# Fitting a helical minibinder to an L,D-transpeptidase

A lone cysteine lies among the surface loops of this target, an L,D-transpeptidase from Alphaproteobacteria. Every structure and binding outcome here is a computer prediction, not a measurement.

Target sequence: MSTLSYDGTAHQITFKDRGGRTVGTWTAYNNTDRHATLNFVPSGTYSFADTHKGYPHRSDPNGPYGSFGILRFNVPGHTGVGVHSGRAAAVFMPGPPHQTMGCIRTTDEAMGKITAIIGSDPLSTIAVTRNSAMVAQHGVHIEAHHAR

Starting 64-residue binder: SARRRLARRLLRRVNEVMAGFTEAERAYFARKLGDPDDFPGEEDDVPQLAHMLEQIEAYARRNR

Predicted starting complex, target first:
Amino acid sequence: MSTLSYDGTAHQITFKDRGGRTVGTWTAYNNTDRHATLNFVPSGTYSFADTHKGYPHRSDPNGPYGSFGILRFNVPGHTGVGVHSGRAAAVFMPGPPHQTMGCIRTTDEAMGKITAIIGSDPLSTIAVTRNSAMVAQHGVHIEAHHAR
Amino acid sequence: SARRRLARRLLRRVNEVMAGFTEAERAYFARKLGDPDDFPGEEDDVPQLAHMLEQIEAYARRNR
Repeated sequence: MSTLSYDGTAHQITFKDRGGRTVGTWTAYNNTDRHATLNFVPSGTYSFADTHKGYPHRSDPNGPYGSFGILRFNVPGHTGVGVHSGRAAAVFMPGPPHQTMGCIRTTDEAMGKITAIIGSDPLSTIAVTRNSAMVAQHGVHIEAHHAR
Repeated sequence: SARRRLARRLLRRVNEVMAGFTEAERAYFARKLGDPDDFPGEEDDVPQLAHMLEQIEAYARRNR
């Protein structure tokens, strides 16, 4: 089984295959909206609910979820938290730094590579490290200026 | 199917909650969570619709 790890201070997500080999490392953020029910994903290890493929309603690189849907993992007390891409062309905070309602946002490149492999090497866990309210709240006030 | 019916119920509930929002609030949440009109209400929409509903219901409770 494959794994993800997210470093909240380095703002990086790493994908490892079943052999433990690093497939890639990409920019990612757990920058959450002030209205989100989960302010940040606490450091810890979480099991994936979506192990074999992403679950999108619609593929849109500029939309809130990106081209490859969401890979949800189980955070006690919260529904629908996962890893996805999106906001590739967002003017003020393009791509991964753009706020989510709790999820970890990475690039379409990352999600494309991950979803291409997990069909035959299913996701098991995500290890979240060095993540705190301070590092996750990056850019919160910038989003309000663009809401208009 | 049962899962498709769930997706449709979630979508209806999302639209009901959004109907109580101002235009600015609807635009704000559409940017963050997706426009409800972009969800066809299929089985694969269940996770995203459930997440969306959780967020907007929590917001509505705080802001009456």

The binder faces the loops with its second and third helices and the loop joining them. Each step makes substitutions in the incumbent, the best binder so far, and compares the result with it. Residues belong to the binder unless identified as the target's.

## Step 1: proline 47 to glycine, glutamine 48 to lysine, tyrosine 59 to aspartate

Problem: How would these substitutions change the predicted interaction?

Solution: They would greatly weaken it, leaving no reliable pose. The original third-helix residues rest against target Arg72, Tyr55 and His35, respectively. Glycine may also loosen the helix, but the three effects cannot be separated.

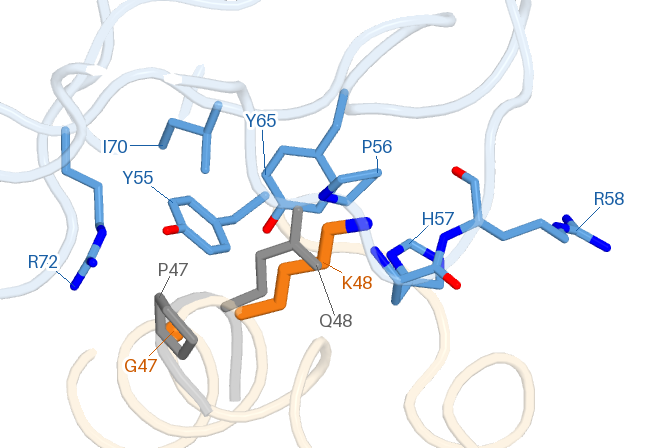
Lys48 and Gly47 overlaid on the earlier pose near target Tyr55 and Arg72, with old side chains gray, new ones orange and target residues blue. Only one of the repeated predictions is pictured each time, with dashes for its possible hydrogen bonds; the text goes by what most predictions agree on, which may be fewer bonds.

## Step 2: aspartate 44 to glutamate, glutamate 54 to arginine, arginine 62 to glutamine

Problem: Is this variant predicted to strengthen or weaken binding?

Solution: To weaken it sharply, with no dependable placement. Asp44 lies against target Tyr55, while Glu54 and Arg62 hydrogen-bond to target Thr37 and the His35 backbone. Changing their reach or charge may disrupt these contacts.

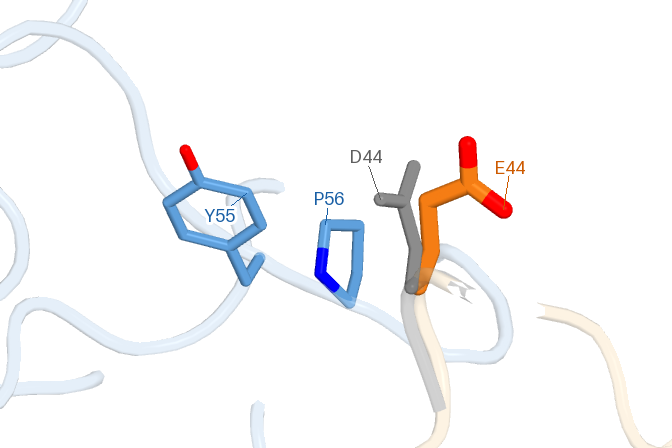
Aspartate 44 to glutamate, overlaid on the earlier pose near target Tyr55.

## Step 3: glutamine 55 to asparagine

Problem: Is this variant expected to bind worse?

Solution: No, far better, and it becomes the incumbent. In the third helix, Asn55 keeps the hydrogen bonds to target Thr37's side chain and backbone and still touches target Met101. Gln48 gains a bond to the target's Gly80 backbone. The shorter amide may let the helix settle closer.

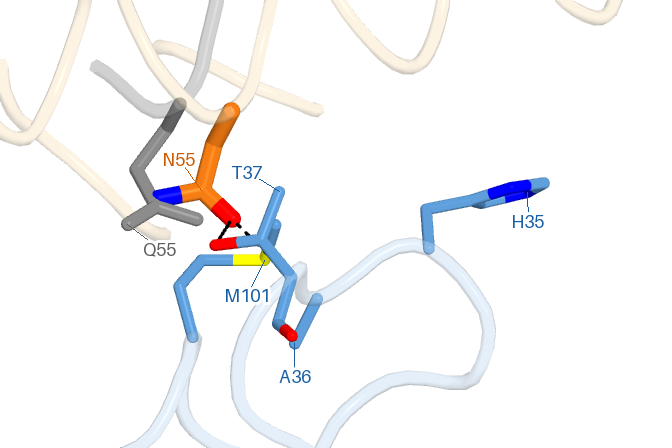
Glutamine 55 to asparagine, near target Thr37 and Met101.

## Step 4: leucine 33 to lysine, aspartate 44 to glutamate, glutamate 54 to glutamine, tyrosine 59 to asparagine

Problem: What is the predicted consequence for binding?

Solution: Greatly reduced binding, without a trustworthy pose. Leu33, in the second helix, covers target Met101, and Tyr59 meets target His35. Trading these surfaces for a charge and a small amide is one plausible cause.

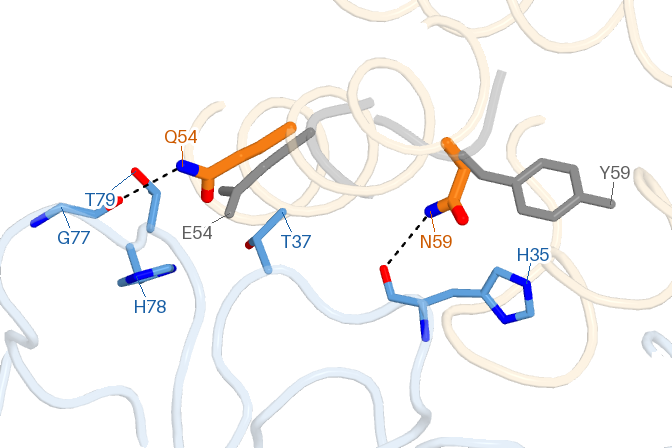
Glutamate 54 to glutamine and tyrosine 59 to asparagine, near target Thr37 and His35.

## Step 5: histidine 51 to tyrosine

Problem: Does this undermine the incumbent's predicted binding?

Solution: Yes, severely. The third-helix His51 hydrogen-bonds to the target's Thr79 backbone and packs against target Thr79, Gly80 and Met101. Tyrosine keeps that packing and reaches target Cys103, but bonds to the Met101 backbone instead. Its hydroxyl may be awkward to accommodate so deep in the site.

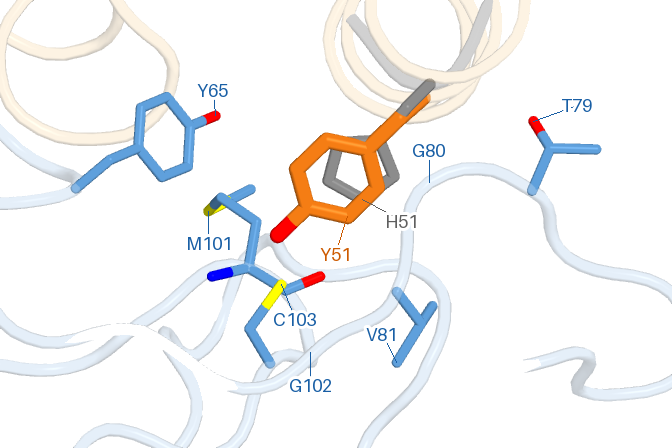
Histidine 51 to tyrosine, near target Thr79, Met101 and Cys103.

## Step 6: glutamate 23 to proline, lysine 32 to leucine, leucine 49 to alanine

Problem: Do these improve or worsen predicted binding?

Solution: They improve it, and all three carry forward. In the second helix, Leu32 gives up lysine's salt bridge to target Asp33 but packs against target Asp33, Gln99, Thr100 and Met101. A snug nonpolar fit may outweigh the charge pair. Positions 23 and 49 make no lasting target contact, though they could contribute through the fold.

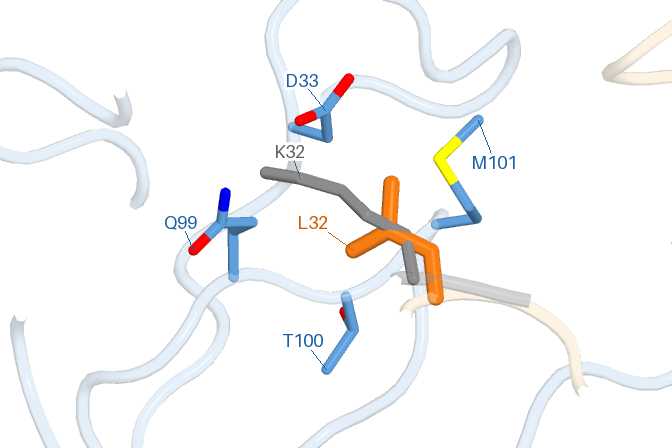
Lysine 32 to leucine, near target Asp33, Gln99 and Met101.

## Step 7: leucine 32 to isoleucine

Problem: How would this change the modelled interaction?

Solution: It would weaken it greatly. Isoleucine keeps target Thr100 and Met101 but loses Asp33 and Gln99, and a new contact between Phe29 and target Met101 does not compensate. Branching nearer the backbone seems to give the wrong shape.

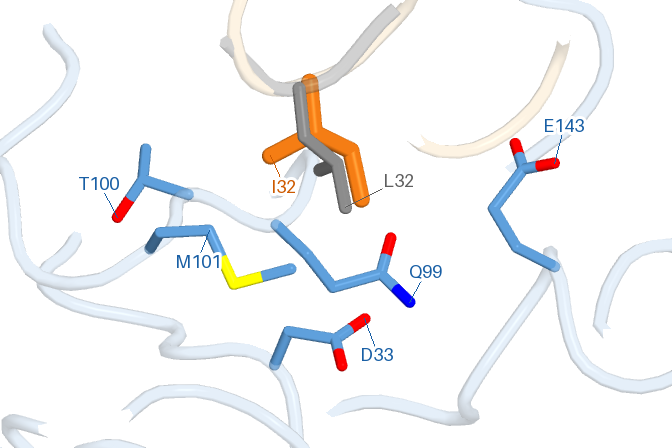
Leucine 32 to isoleucine, near target Gln99, Thr100 and Met101.

## Step 8: aspartate 45 to asparagine

Problem: Is this predicted to strengthen or weaken binding?

Solution: To weaken it. Asn45, early in the third helix, retains the hydrogen bond to target Tyr55. However, Pro47 and Gln48 lose target Arg72, and Gln48 shifts from target Tyr55 to His57. The negative charge may help position this end of the helix.

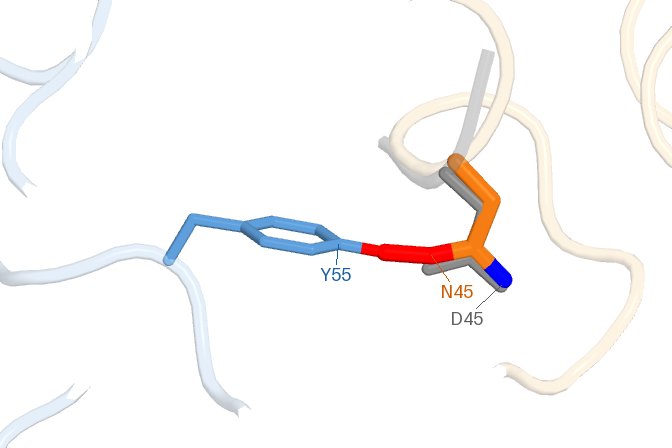
Aspartate 45 to asparagine, beside target Tyr55.

## Step 9: tyrosine 28 to arginine, aspartate 45 to glutamate, alanine 58 to arginine, tyrosine 59 to leucine

Problem: Is this variant expected to bind worse?

Solution: Yes, far worse, with no credible pose. Both replaced tyrosines lie against target His35, and Tyr28, in the second helix, also hydrogen-bonds to target Asp33. Losing both rings may matter, as may added bulk at 58 beside target Thr37.

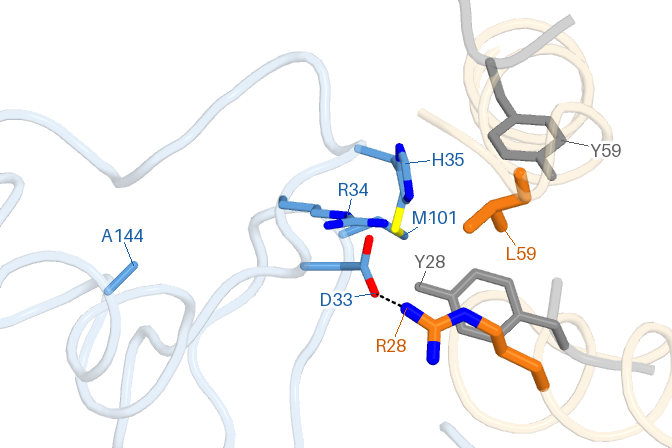
Tyrosine 28 to arginine and tyrosine 59 to leucine, near target Asp33 and His35.

## Step 10: tyrosine 28 to tryptophan, arginine 31 to valine, aspartate 38 to tryptophan

Problem: What is the computed consequence for binding?

Solution: Much reduced binding, and the placement is uncertain. Valine removes a like-charge pairing with target Arg87, but the tryptophans remove Tyr28's hydroxyl and the loop's salt bridge from Asp38 to target Arg58, probably a greater cost.

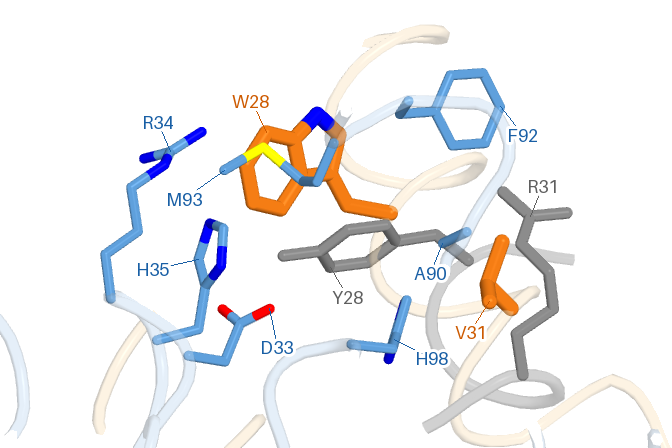
Tyrosine 28 to tryptophan and arginine 31 to valine, near target Asp33, His35 and His98.

## Step 11: tyrosine 28 to valine, arginine 31 to tyrosine, leucine 32 to arginine, glutamate 54 to asparagine

Problem: Do these undermine the incumbent's predicted binding?

Solution: Yes, badly, and no convincing pose emerges. Tyr28 and Leu32 both cover target Asp33, while Glu54 bonds to target Thr37 and His78. Contacts on both helices are at stake, so no single cause stands out.

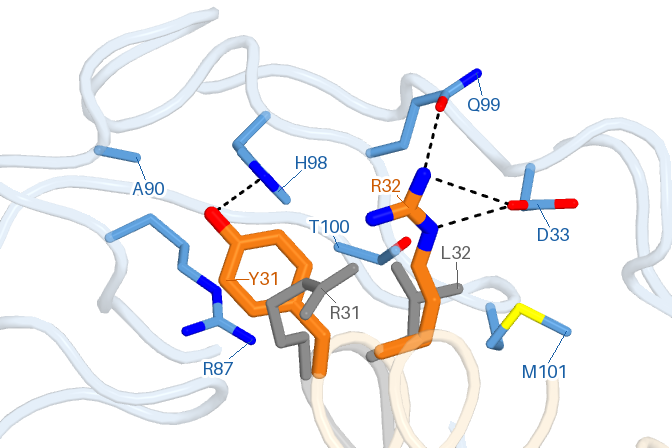
Leucine 32 to arginine and arginine 31 to tyrosine, near target Asp33, Arg87 and Met101.

## Step 12: alanine 30 to leucine, leucine 33 to phenylalanine, aspartate 38 to serine, tyrosine 59 to serine

Problem: Do these improve or worsen predicted binding?

Solution: They worsen it greatly, leaving the pose unresolved. The serines cannot reproduce the salt bridge to target Arg58 or the ring contact with target His35. Larger residues at 30 and 33 might also crowd target Pro64 and Met101.

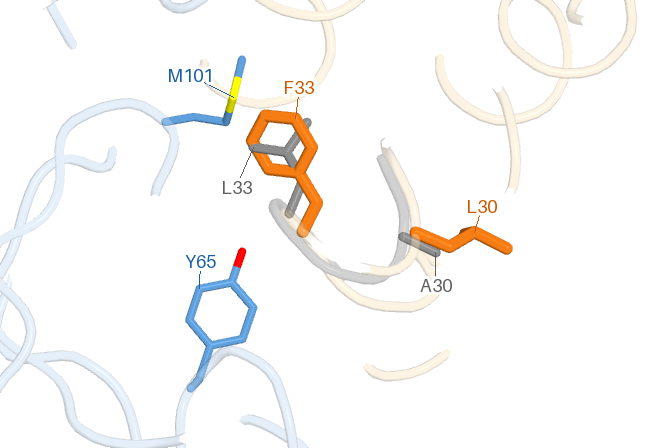
Leucine 33 to phenylalanine and alanine 30 to leucine, near target Tyr65 and Met101.

## Step 13: valine 14 to isoleucine, proline 40 to lysine, glutamate 43 to proline, histidine 51 to phenylalanine

Problem: How would these change the predicted interaction?

Solution: They would strengthen it, and all four join the incumbent. Phe51 gives up hydrogen bonding to target Thr79 but extends its packing to target Val81 and Cys103. Gln48 gains a bond to target His57, while Phe39 and Pro47 lose some packing.

Compared with tyrosine, a ring without a hydroxyl appears to suit this pocket. The other three substitutions have no persistent target contact but may share the credit.

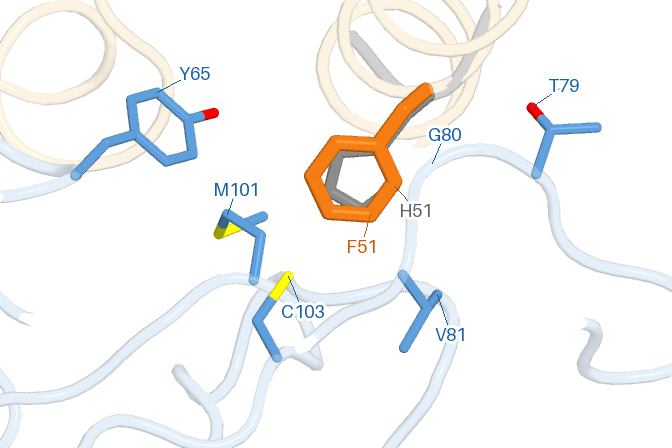
Histidine 51 to phenylalanine, near target Val81, Met101 and Cys103.

## Step 14: glutamate 54 to glutamine

Problem: Is this predicted to strengthen or weaken binding?

Solution: Neither; it stays about the same, so Glu54 remains. Glutamine still rests on target Thr37, exchanging hydrogen bonds with target Thr37 and His78 for one to the Gly77 backbone. The charge appears dispensable here.

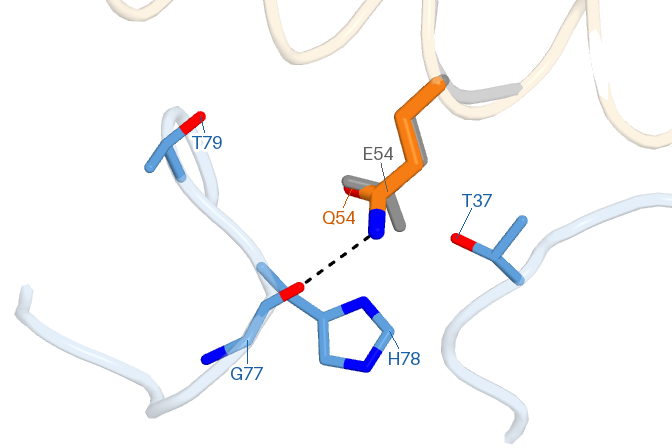
Glutamate 54 to glutamine, near target Thr37, Gly77 and His78.

## Step 15: tyrosine 28 to valine

Problem: Is this variant expected to bind worse?

Solution: Yes, far worse. Tyrosine hydrogen-bonds to target Asp33 and packs against target Asp33, His35 and Ala147. Valine holds none of these, presumably being too short. This loss could also help explain step 11.

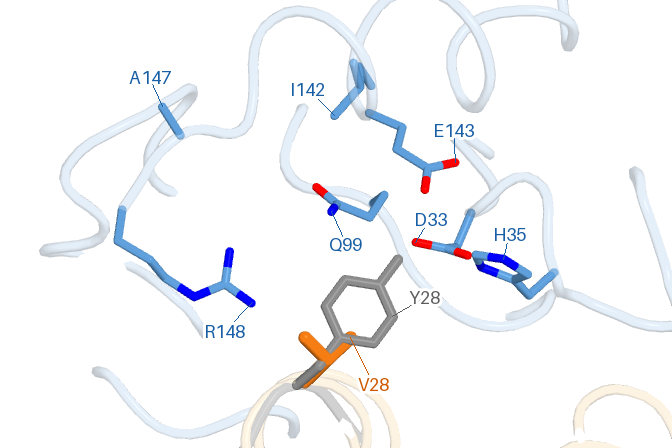
Tyrosine 28 to valine, near target Asp33, His35 and Ala147.

## Step 16: glutamate 25 to histidine, tyrosine 28 to histidine, leucine 33 to tyrosine, aspartate 44 to arginine

Problem: What is the predicted consequence for binding?

Solution: Sharply reduced binding, with no reliable docking. Arginine at 44 replaces a salt bridge to target Arg72 with likely repulsion. Histidine at 28 may also fall short of target Asp33.

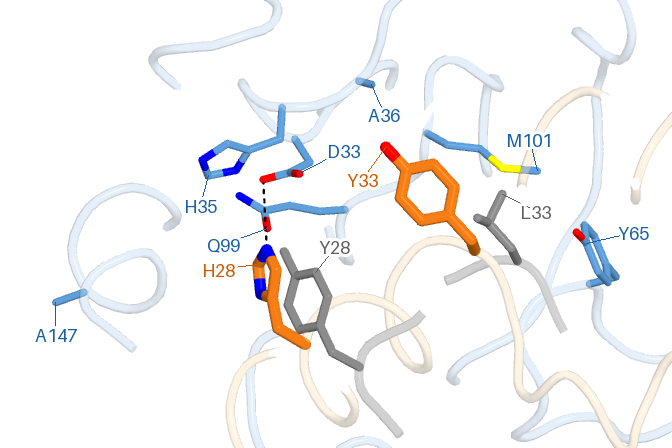
Tyrosine 28 to histidine and leucine 33 to tyrosine, near target Asp33 and Met101.

## Step 17: asparagine 15 to arginine, methionine 18 to phenylalanine, arginine 31 to aspartate, glutamate 42 to aspartate

Problem: Do these undermine the incumbent's predicted binding?

Solution: No, the variant keeps pace, though it is not adopted. Positions 15, 18 and 42 stay off the interface, and 31 only grazes the target with either charge, which probably explains the tolerance.

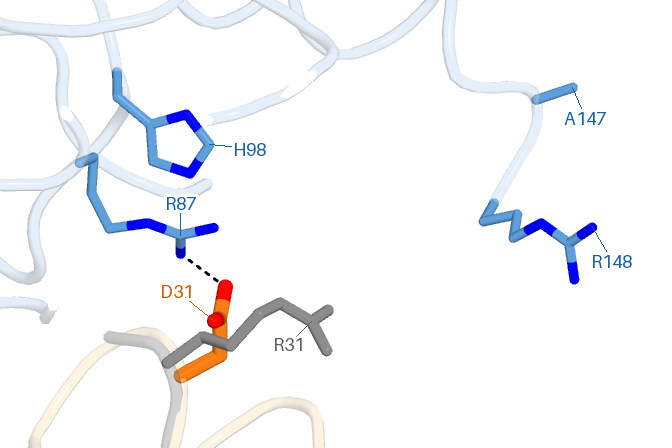
Arginine 31 to aspartate, near target Arg87 and Arg148.

## Step 18: tyrosine 28 to tryptophan, arginine 31 to tyrosine, leucine 33 to phenylalanine, glutamate 54 to leucine

Problem: Do these improve or worsen modelled binding?

Solution: They worsen it greatly. Trp28 keeps only target His35, and Leu54 cannot hydrogen-bond to target Thr37 or His78. Phe33 preserves leucine's contacts, and Tyr31 gains bonds to target Arg87 and His98. The lost bonds at 28 and 54 may outweigh these gains.

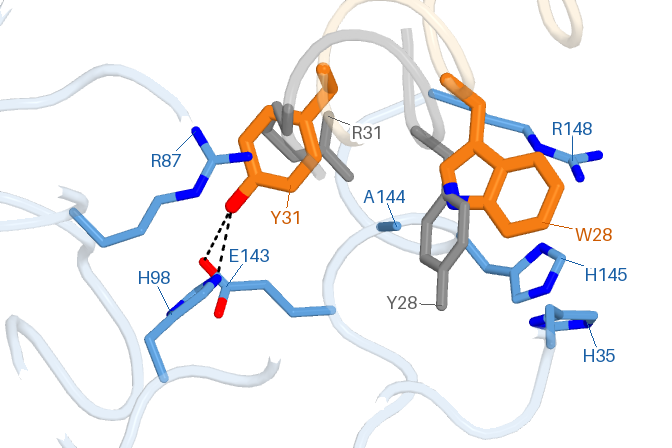
Tyrosine 28 to tryptophan and arginine 31 to tyrosine, near target His35, Arg87 and His98.

## The resulting design

The best design combines the substitutions from steps 3, 6 and 13. It has a confidently modelled interface and is predicted to bind far better than the starting binder.

Final sequence: SARRRLARRLLRRINEVMAGFTPAERAYFARLLGDPDDFKGEPDDVPQAAFMLENIEAYARRNR

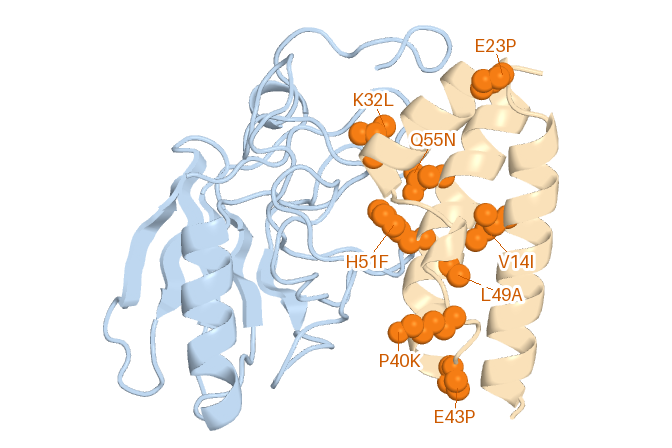
The final complex, with the target pale blue, the binder pale orange and side chains that differ from the start as orange spheres.

## What this target wants

The predictions favor a nonpolar center around target Met101: Leu32, Leu33 and Phe51, the last reaching target Val81 and Cys103. Beside it, they favor Tyr28 against target Asp33 and His35, and the short amide of Asn55 bonded to target Thr37.

At the edges, they favor Asp45 beside target Tyr55 and accept glutamate or glutamine at 54. The best model also pairs Asp38 and Asp44 with target Arg58 and Arg72, sets Gln48 against target His57 and Gly80, and places Tyr59 and Arg62 at target His35. These last five positions were never changed alone, so their importance is less certain.

The predictions disfavor valine at 28, isoleucine at 32, asparagine at 45 and tyrosine at 51. Near the center, even a similar side chain can sharply lower predicted binding, so shape deserves as much attention as chemical class.